Student: The target is a DNA-binding response regulator from a Calditrichota bacterium, possibly just one domain of it. Target sequence: MKKIKLLVSSRPKLLSEVIRNLINSQLDMEVVGEVLDPLQLYLYIQKTHVHGIVITPLNANGEPKICSILLNEQHHLKILTLSSKSEAAYLYQFGMKRLRIDDPSPQSIIDTLRSVCDNSNGYQTLLVG
The binder is a 77-residue minibinder. Starting design: FRGFRFDPRLTRRAIRRIERLGEHRLARRRRRRFRAIARRIADARSAEERGEASFDMAFLLAMAVAALEEIEEEQRQ

Backbone model:
């Protein structure tokens, strides 16, 4: 089975551990790397095909800029950000207005990633029986 | 999310951070946010002590710790 490949760029360490364990507990997903530095994140997606990125912003206002840069580099990416300040998650997709997800939970995060990354990797839902 | 095991040492670290930050002179706005975060962490600790801790609680605690670190970073300004 082909897994959804995700990068995690999360701080602090506890949050990174929770997100990694959440994703890796899913049969159809895996964390392929954890990268905190924006330059290293940019370089990583050039070398390794990933379907999405989960980002926990150090500065809530700074994440739209990195999301735009990454999406312009790789149009297929799906980027989910978590903000403790606004208590919301945001989904960024190339050419689309960001989607706000209120009161995010482990399940809503996973459901969102599964929904958007399945389309991105060419998975055909009609083949799942 | 049954495979996840919450490390109670991280809850203890979060409580110590709350106590340390509470010793600082915080602006009124930051004190309210600090107390809201502290309540979430204390609730997670209490649920863990009662054997009721869950993956959802671990996620809420992790988000609360992230918010606490934002307050600590603001204090360095």
């Amino acid at each position: 089975m082909k897994k959804i490949k995700l990068l995690v760029s999360s701080r602090p360490k506890l949050l990174s551990e929770v997100i990694r364990n959440l994703i890796n507990s899913q049969l159809d997903m895996e964390v392929v790397g954890e990268v905190l530095d924006p330059l290293q994140l940019y370089l990583y997606i050039q070398k390794t095909h990933v379907h999405g990125i989960v980002i926990t912003p150090l500065n809530a206002n700074g994440e739209p800029k990195i999301c735009s840069i990454l999406l312009n580099e790789q149009h297929h990416l799906k980027i989910l950000t978590l903000s403790s300040k606004s208590e919301a998650a945001y989904l960024y997709q190339f050419g689309m207005k960001r989607l706000r997800i209120d009161d995010p939970s482990p399940q809503s995060i996973i459901d969102t990633l599964r929904s958007v990354c399945d389309n991105s990797n060419g998975y055909q839902t009609l083949l799942v029986g | 999310f049954r495979g996840f095991r919450f490390d109670p040492r991280l809850t203890r670290r979060a409580i110590r951070r709350i106590e340390r930050l509470g010793e600082h002179r915080l602006a009124r706005r930051r004190r309210r946010r600090f107390r809201a975060i502290a309540r979430r962490i204390a609730d997670a600790r209490s649920a863990e002590e009662r054997g009721e801790a869950s993956f959802d609680m671990a996620f809420l605690l992790a988000m609360a710790v992230a918010a606490l670190e934002e307050i600590e970073e603001e204090q360095r300004q």
How does it sit on the target?

Tutor: Mostly through its third helix. There the binder's Phe55, Phe59, Leu61, Ala62 and Met63 cover a greasy patch made by the target's Leu14, Leu15, Val18, Leu22, Pro106 and Ile109. The binder's Phe1 and Phe4 add to its edge. Nearby, the binder's Arg40 pairs with the target's Glu87, and its Glu70 hydrogen-bonds to the target's Ser84. Keep in mind that the structures and the verdicts on binding are all computed; no experiment stands behind them.

Student: Evaluate Glu70→Ala, on the third helix: better binder, worse binder, or equivalent?

Tutor: Equivalent, by prediction, so the starting design remains the reference. Glu70's hydrogen bond to the target's Ser84 disappears, and Ala70 makes no steady contact of its own. That bond probably contributes little here.

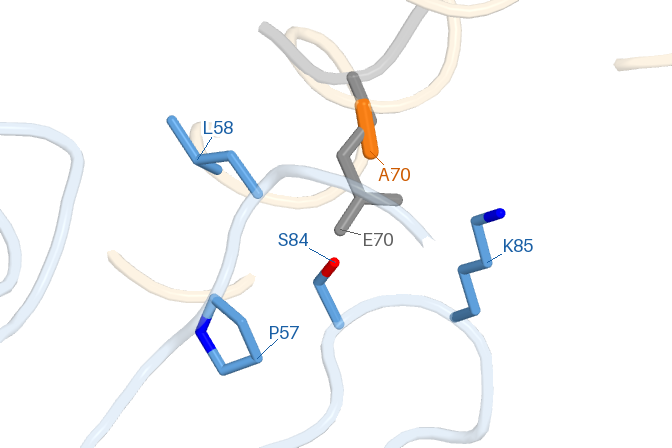
Glu70→Ala, with the old side chain in gray, the new one in orange and the target's Pro57, Leu58, Ser84 and Lys85 in blue. Here and below, any dashes link polar atoms that lie close in one sampled model; the text goes by what most predictions agree on, which may be fewer bonds.

Student: Relative to the reference, would Phe34→Met, on the second helix, be expected to raise or lower binding?

Tutor: Raise it, and by a large margin in the predictions; Met34 is carried forward. Yet neither Phe34 nor Met34 steadily touches the target. Elsewhere, the binder's Arg13 now pairs with the target's Glu17 and its Arg29 with Asp103, while Arg40 loses Glu87. Perhaps the slimmer, more flexible methionine lets the binder settle differently, but the contacts don't prove it.

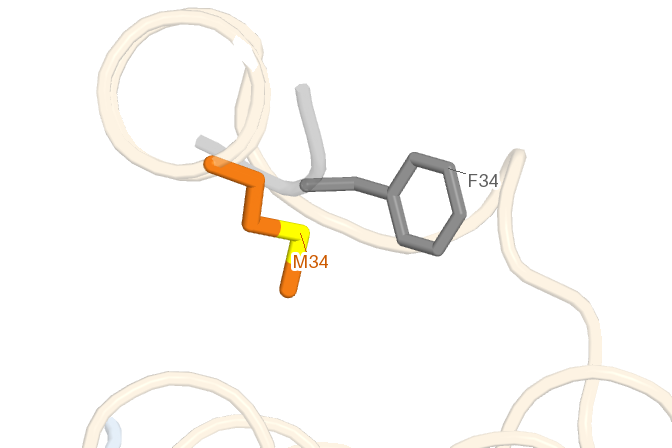
Phe34→Met, with the old binder laid onto the new pose and no target residue close enough to draw.

Student: Any binding benefit from Phe1→Leu + Asp56→Ala + Ala67→Ser?

Tutor: None; the variant is predicted to be worse, and the reference stays. Leu1 actually gains contacts, packing against the target's Leu22 and Pro106, with a hydrogen bond from its own backbone to Gln107. Residue 56 only grazes Pro106 before and after. Ser67 keeps Ala67's contact with Ser84 but loses the one with Lys85. The three mutations came together, so none can be singled out for blame.

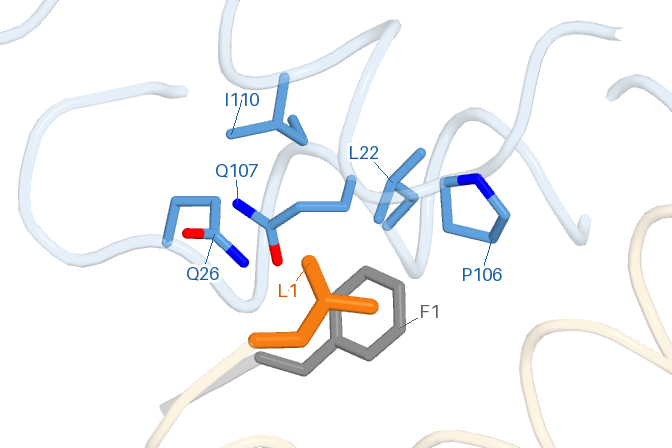
Phe1→Leu beside the target's Leu22, Gln26, Pro106, Gln107 and Ile110.

Student: In the computational model, does Arg29→His + Asp56→Trp + Glu70→Trp tighten or loosen the complex?

Tutor: It loosens it severely, by prediction, and the reference holds. Before the change, Arg29 pairs with the target's Asp103, Asp56 grazes Pro106 and Glu70 lies against Lys85. Afterwards the model can't place the binder reliably, so its new contacts mean nothing. Two bulky tryptophans and a lost arginine may be too much at once, but the shares can't be separated.

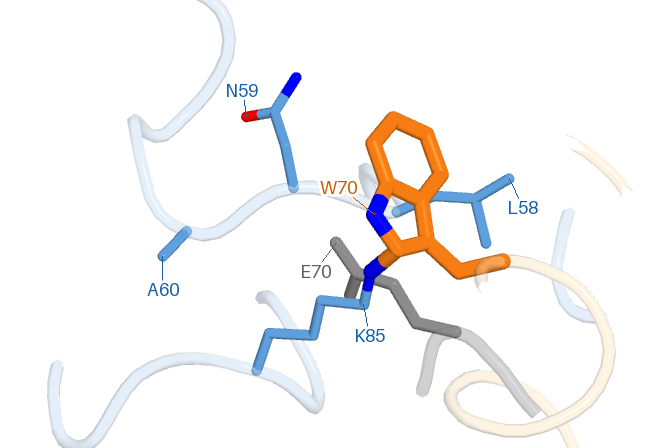
Glu70→Trp near the target's Leu58, Asn59, Ala60 and Lys85.

Student: Evaluate Ala14→Val, on the first helix: better binder, worse binder, or equivalent?

Tutor: Better binder, the model predicts, and Val14 joins the reference. Its own contacts don't say why: Ala14 merely brushes the target's Leu14, and Val14 has no steady contact. The change shows up elsewhere. The binder's Glu23 now pairs with the target's Lys85, Leu26 packs against that same lysine, and Phe4 reaches Val18. In exchange, the pairings of Arg13 with Glu17 and Arg29 with Asp103 are lost.

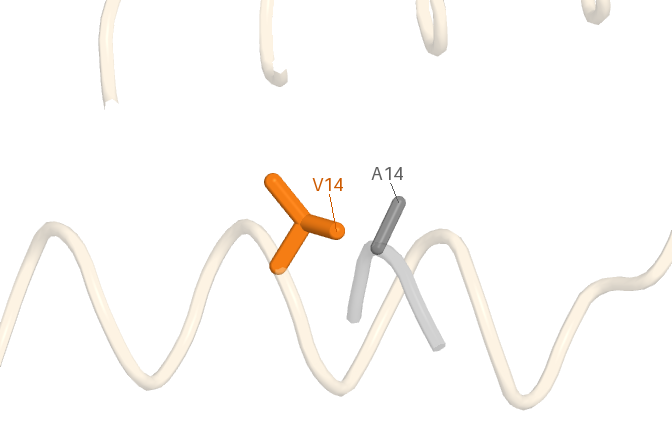
Ala14→Val, with the old binder laid onto the new pose and no target residue close enough to draw.

Student: Would Asp56→Asn be expected to raise or lower binding?

Tutor: Lower it, and heavily, according to the predictions; Asp56 stays. The swap removes a negative charge and hardly alters size, and both side chains pack against the target's Pro106. Away from the site, Glu23 loses Lys85, and Leu26 loses Lys85 and Glu87. Why so small a change would do this isn't clear from the contacts.

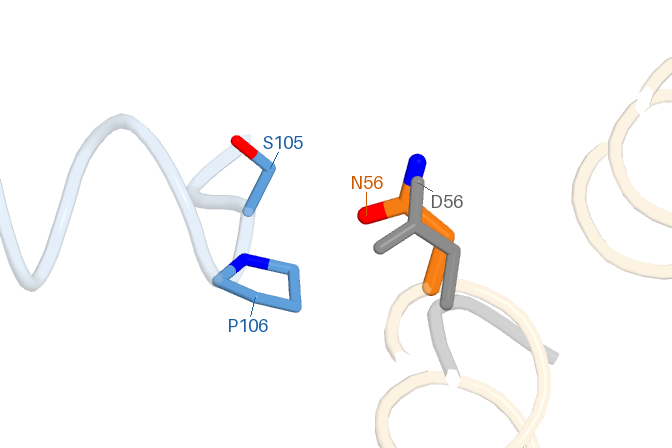
Asp56→Asn beside the target's Ser105 and Pro106.

Student: Any binding benefit from Arg33→His, on the second helix?

Tutor: None. It's a serious liability in the predictions, and the reference keeps Arg33. That arginine bridges two acidic target residues, Glu87 and Asp103. His33 packs against Lys85, Ser86 and Glu87 and hydrogen-bonds to the backbone of Ser86, but forms neither salt bridge. The likely reason is that histidine, mostly uncharged at neutral pH, is a poor substitute between two acids.

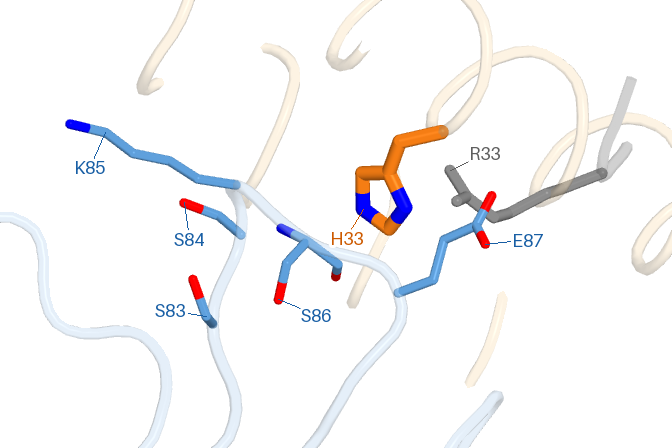
Arg33→His, with the old binder laid onto the new pose, near the target's Ser83, Ser84, Lys85, Ser86 and Glu87.

Student: Does Ala67→Lys, on the third helix, tighten or loosen the modelled complex?

Tutor: It loosens it greatly, so Ala67 remains. Ala67 packs against the target's Ser84 and hydrogen-bonds to it through its own backbone. Lys67 keeps the packing but not the bond, and Glu23's salt bridge with the target's Lys85 also goes. A long, positive side chain probably suits this spot badly, with Lys85 close by.

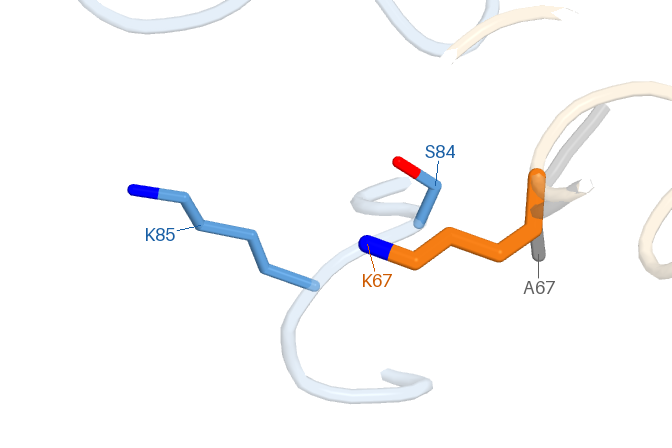
Ala67→Lys beside the target's Ser84 and Lys85.

Student: Evaluate Arg33→Val: better binder, worse binder, or equivalent?

Tutor: Worse binder, by a wide predicted margin, and Arg33 stays again. Val33 barely reaches the target's Glu87, and the salt bridges with Glu87 and Asp103 are gone. An uncharged side chain can't replace them. Glu70 picks up a salt bridge with Lys85, but that doesn't rescue the variant.

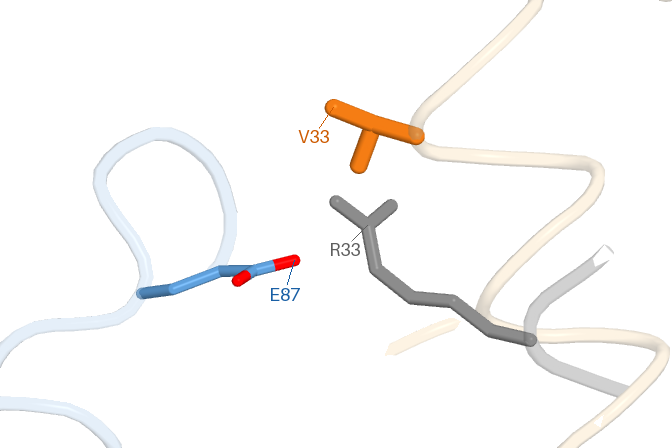
Arg33→Val, with the old binder laid onto the new pose, near the target's Glu87.

Student: Relative to the reference, would Phe1→Asn + Arg30→Met + Glu70→Gln raise or lower binding?

Tutor: Raise it, most likely; the model ranks it better, and all three mutations are carried forward. Asn1 gives up Phe1's packing on the target's Asn21, Leu22 and Ser25. Met30 still lies against Glu87 but loses the salt bridge there and a hydrogen bond to the backbone of Ser84. Gln70 keeps Glu70's packing on Leu58 and Lys85, and its side chain adds a hydrogen bond to the backbone of Leu58. That new bond may help, but the gain belongs to the trio.

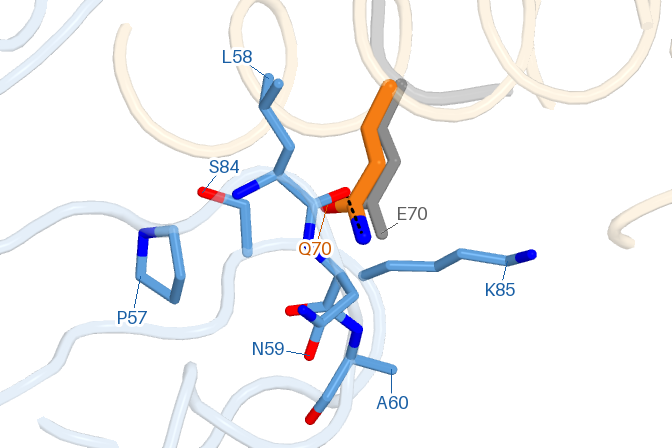
Glu70→Gln near the target's Pro57, Leu58, Asn59, Ala60, Ser84 and Lys85.

Student: Any binding benefit from Phe4→Trp, in the loop before the first helix?

Tutor: No benefit and no harm predicted; the reference is unchanged. Phe4 packs against the target's Val18 and Asn21, and Trp4 does the same while also reaching Glu17. Both are large and aromatic, so the site probably accepts either.

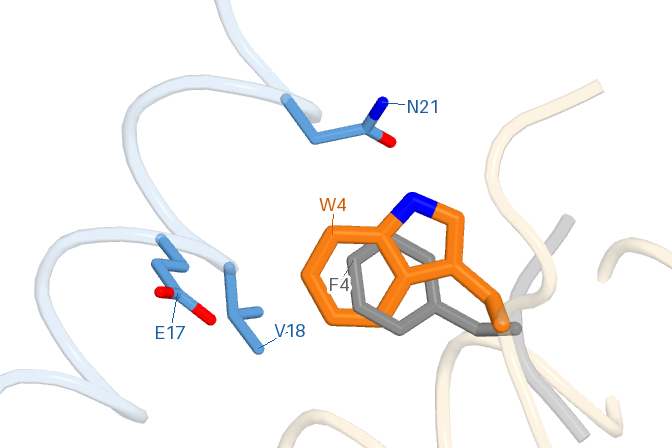
Phe4→Trp against the target's Glu17, Val18 and Asn21.

Student: Does Ala27→Ser, on the second helix, tighten or loosen the complex in the model?

Tutor: It loosens it, and the predicted drop is large, so Ala27 stays. Ala27 has no steady contact, whereas Ser27 hydrogen-bonds to the target's Glu87. Meanwhile Phe4 loses Asn21, Glu23 loses its salt bridge with Lys85, and Leu26 leaves Lys85. One new polar contact apparently doesn't make up for those losses.

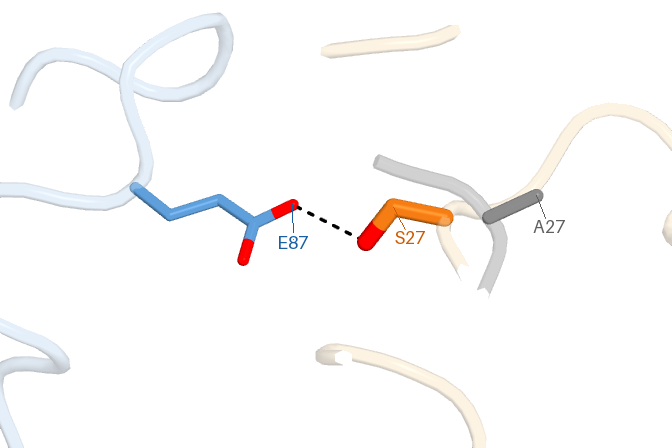
Ala27→Ser near the target's Glu87.

Student: Evaluate Ala47→Pro, near the start of the third helix: better binder, worse binder, or equivalent?

Tutor: Equivalent, as far as the model can tell, and the reference keeps Ala47. Neither residue steadily touches the target, and no other contact shifts. Proline can disrupt a helix, but no such penalty appears here.

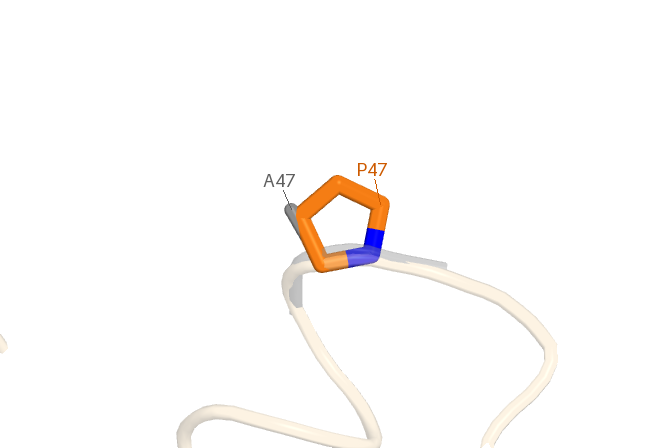
Ala47→Pro, with no target residue close enough to draw.

Student: Would Val14→Ala, which reverses an earlier change, be expected to raise or lower binding?

Tutor: Neither; predicted binding stays about the same, and Val14 is kept. Neither side chain has a steady contact. Arg33 trades its salt bridge with the target's Asp103 for a hydrogen bond to the backbone of Pro104. Valine's earlier advantage therefore seems to depend on the rest of the sequence.

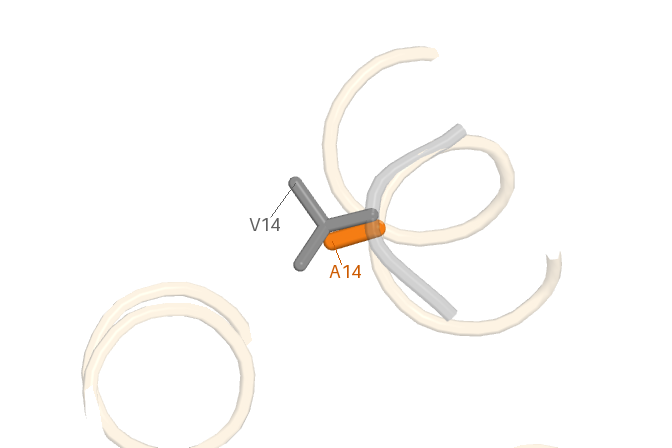
Val14→Ala, with no target residue close enough to draw.

Student: Any binding benefit from Leu26→Ile + Ala58→Pro + Ala62→Tyr?

Tutor: None; this variant is predicted to be far worse, and the reference stands. Leu26 packs against the target's Lys85 and Glu87, Ala58 grazes Val18, and Ala62 nestles against Leu14, Leu15 and Val18. With all three replaced, the modelled placement is too uncertain to read. Bulky Tyr62 may crowd a tight spot, but Pro58 or Ile26 could equally be at fault.

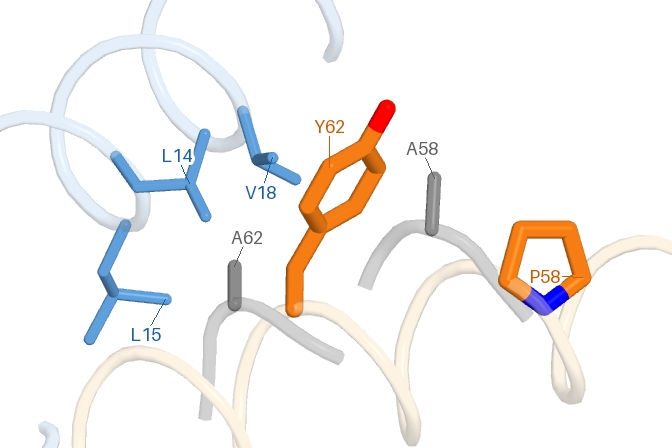
Ala62→Tyr and Ala58→Pro near the target's Leu14, Leu15 and Val18.

Student: Does Phe4→Trp + Val14→Ala + Gln70→Ile tighten or loosen the modelled complex?

Tutor: It loosens it, so none of the three is kept. Trp4 packs against the target's Glu17, Val18 and Asn21 and hydrogen-bonds to Asn21. Ala14 makes no steady contact. Ile70 still covers Leu58 and Lys85 but can't make Gln70's hydrogen bond to the backbone of Leu58. Since the first two mutations are each neutral alone, losing that bond is a plausible cause, though a combined effect can't be excluded.

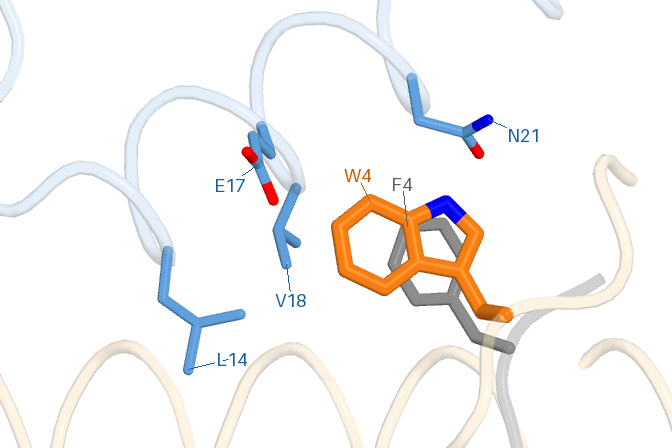
Phe4→Trp near the target's Leu14, Glu17, Val18 and Asn21.

Student: Evaluate Ala58→Leu, on the third helix: better binder, worse binder, or equivalent?

Tutor: Equivalent, by prediction, and Ala58 stays. Leu58 packs properly against the target's Val18, which Ala58 only grazes, but Phe4 loses its contacts with Val18 and Asn21. The larger side chain's gain is probably offset by that loss.

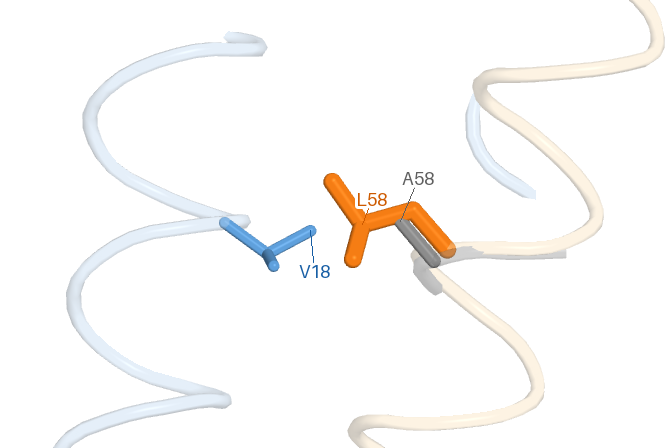
Ala58→Leu beside the target's Val18.

Student: Would Phe4→Trp + Ala27→Ser + Ala58→Leu raise or lower binding?

Tutor: Neither, most likely; it is predicted to match the reference, which stays. The binder shifts on the target. Trp4 now only grazes Ser25, Ser27 hydrogen-bonds to Glu87, and Leu58 packs against Val18. Glu23 and Leu26 lose their contacts with Lys85 and Glu87, while Leu10 gains Glu17 and Val18. Ser27, so costly alone, is tolerated in this company, perhaps because of the new placement.

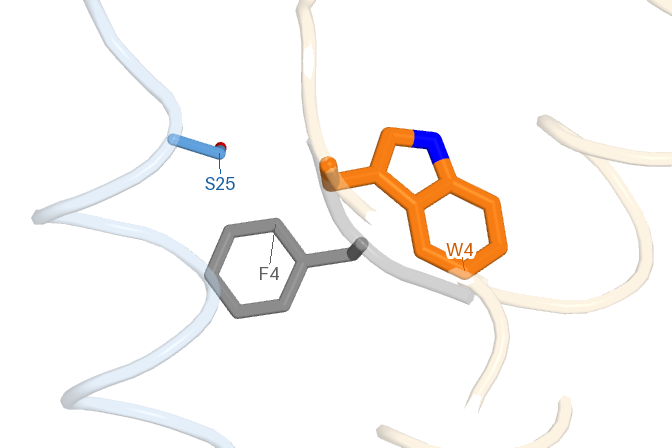
Phe4→Trp, with the old binder laid onto the new pose, near the target's Ser25.

Student: Any binding benefit from Phe6→Glu, in the loop before the first helix?

Tutor: No benefit, no harm in the predictions, and Phe6 is kept. Neither side chain steadily touches the target, which fits the small effect. Leu61 does lose its contact with the target's Leu14, while Arg33 gains a hydrogen bond to the backbone of Pro104.

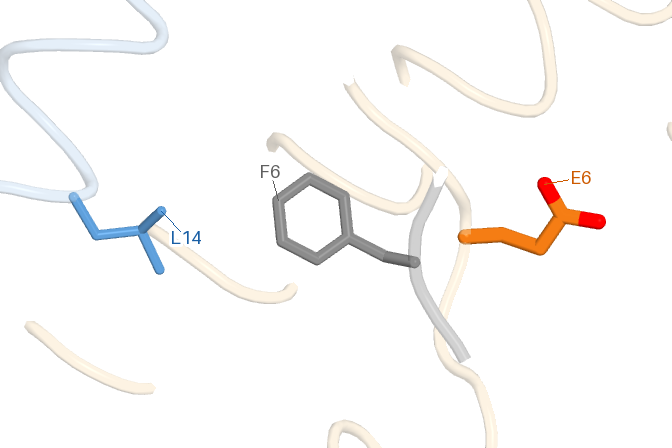
Phe6→Glu, with the target's Leu14 drawn.

Student: Which design comes out on top?

Tutor: The one carrying Phe34→Met, Ala14→Val, Phe1→Asn, Arg30→Met and Glu70→Gln. It is predicted to bind far better than the starting design. Final sequence: NRGFRFDPRLTRRVIRRIERLGEHRLARRMRRRMRAIARRIADARSAEERGEASFDMAFLLAMAVAALEQIEEEQRQ

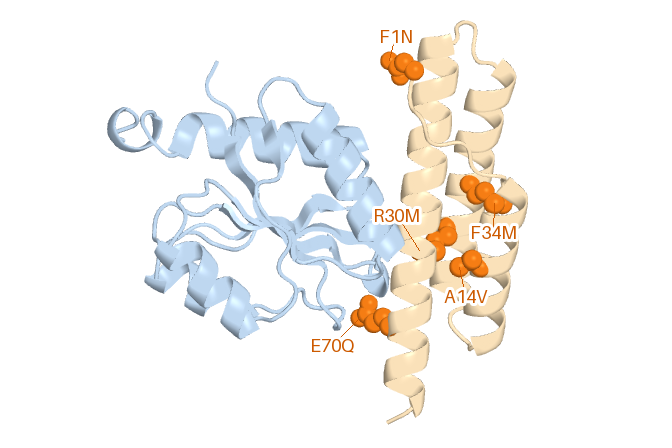
The whole final complex, with the target in pale blue, the binder in pale orange and the side chains that differ from the start as orange spheres.

Student: So what does this target want from a binder?

Tutor: The predictions favor a greasy third helix flanked by well-placed charges. Phe55, Phe59, Leu61, Ala62 and Met63 cover the target's Leu14, Leu15, Val18, Leu22, Pro106 and Ile109, so apolar side chains suit those positions, though they went almost untested.

The clearest lesson is Arg33, which faces the target's Glu87 and Asp103: histidine and valine each cost a great deal alone, so keep the positive charge. Arg29 also pairs with Glu87, and the acids Glu23 and Glu74 suit Lys85. Position 67 favors a small residue over lysine; serine there appeared only within a losing trio. Asp56 is best kept, even though the contacts don't explain why.

At position 70, glutamine came in with a winning trio, alanine was neutral in the starting design, and tryptophan and isoleucine appeared only in losing groups. Position 4 takes phenylalanine or tryptophan, and position 58 takes alanine or leucine. Ser27 is risky, though not in every context.

Avoid judging a mutation by its new contacts alone: Leu1 and Ser27 both gained some in variants that fell behind. And don't overlook residues away from the interface, since Met34 brought a large predicted gain without touching the target.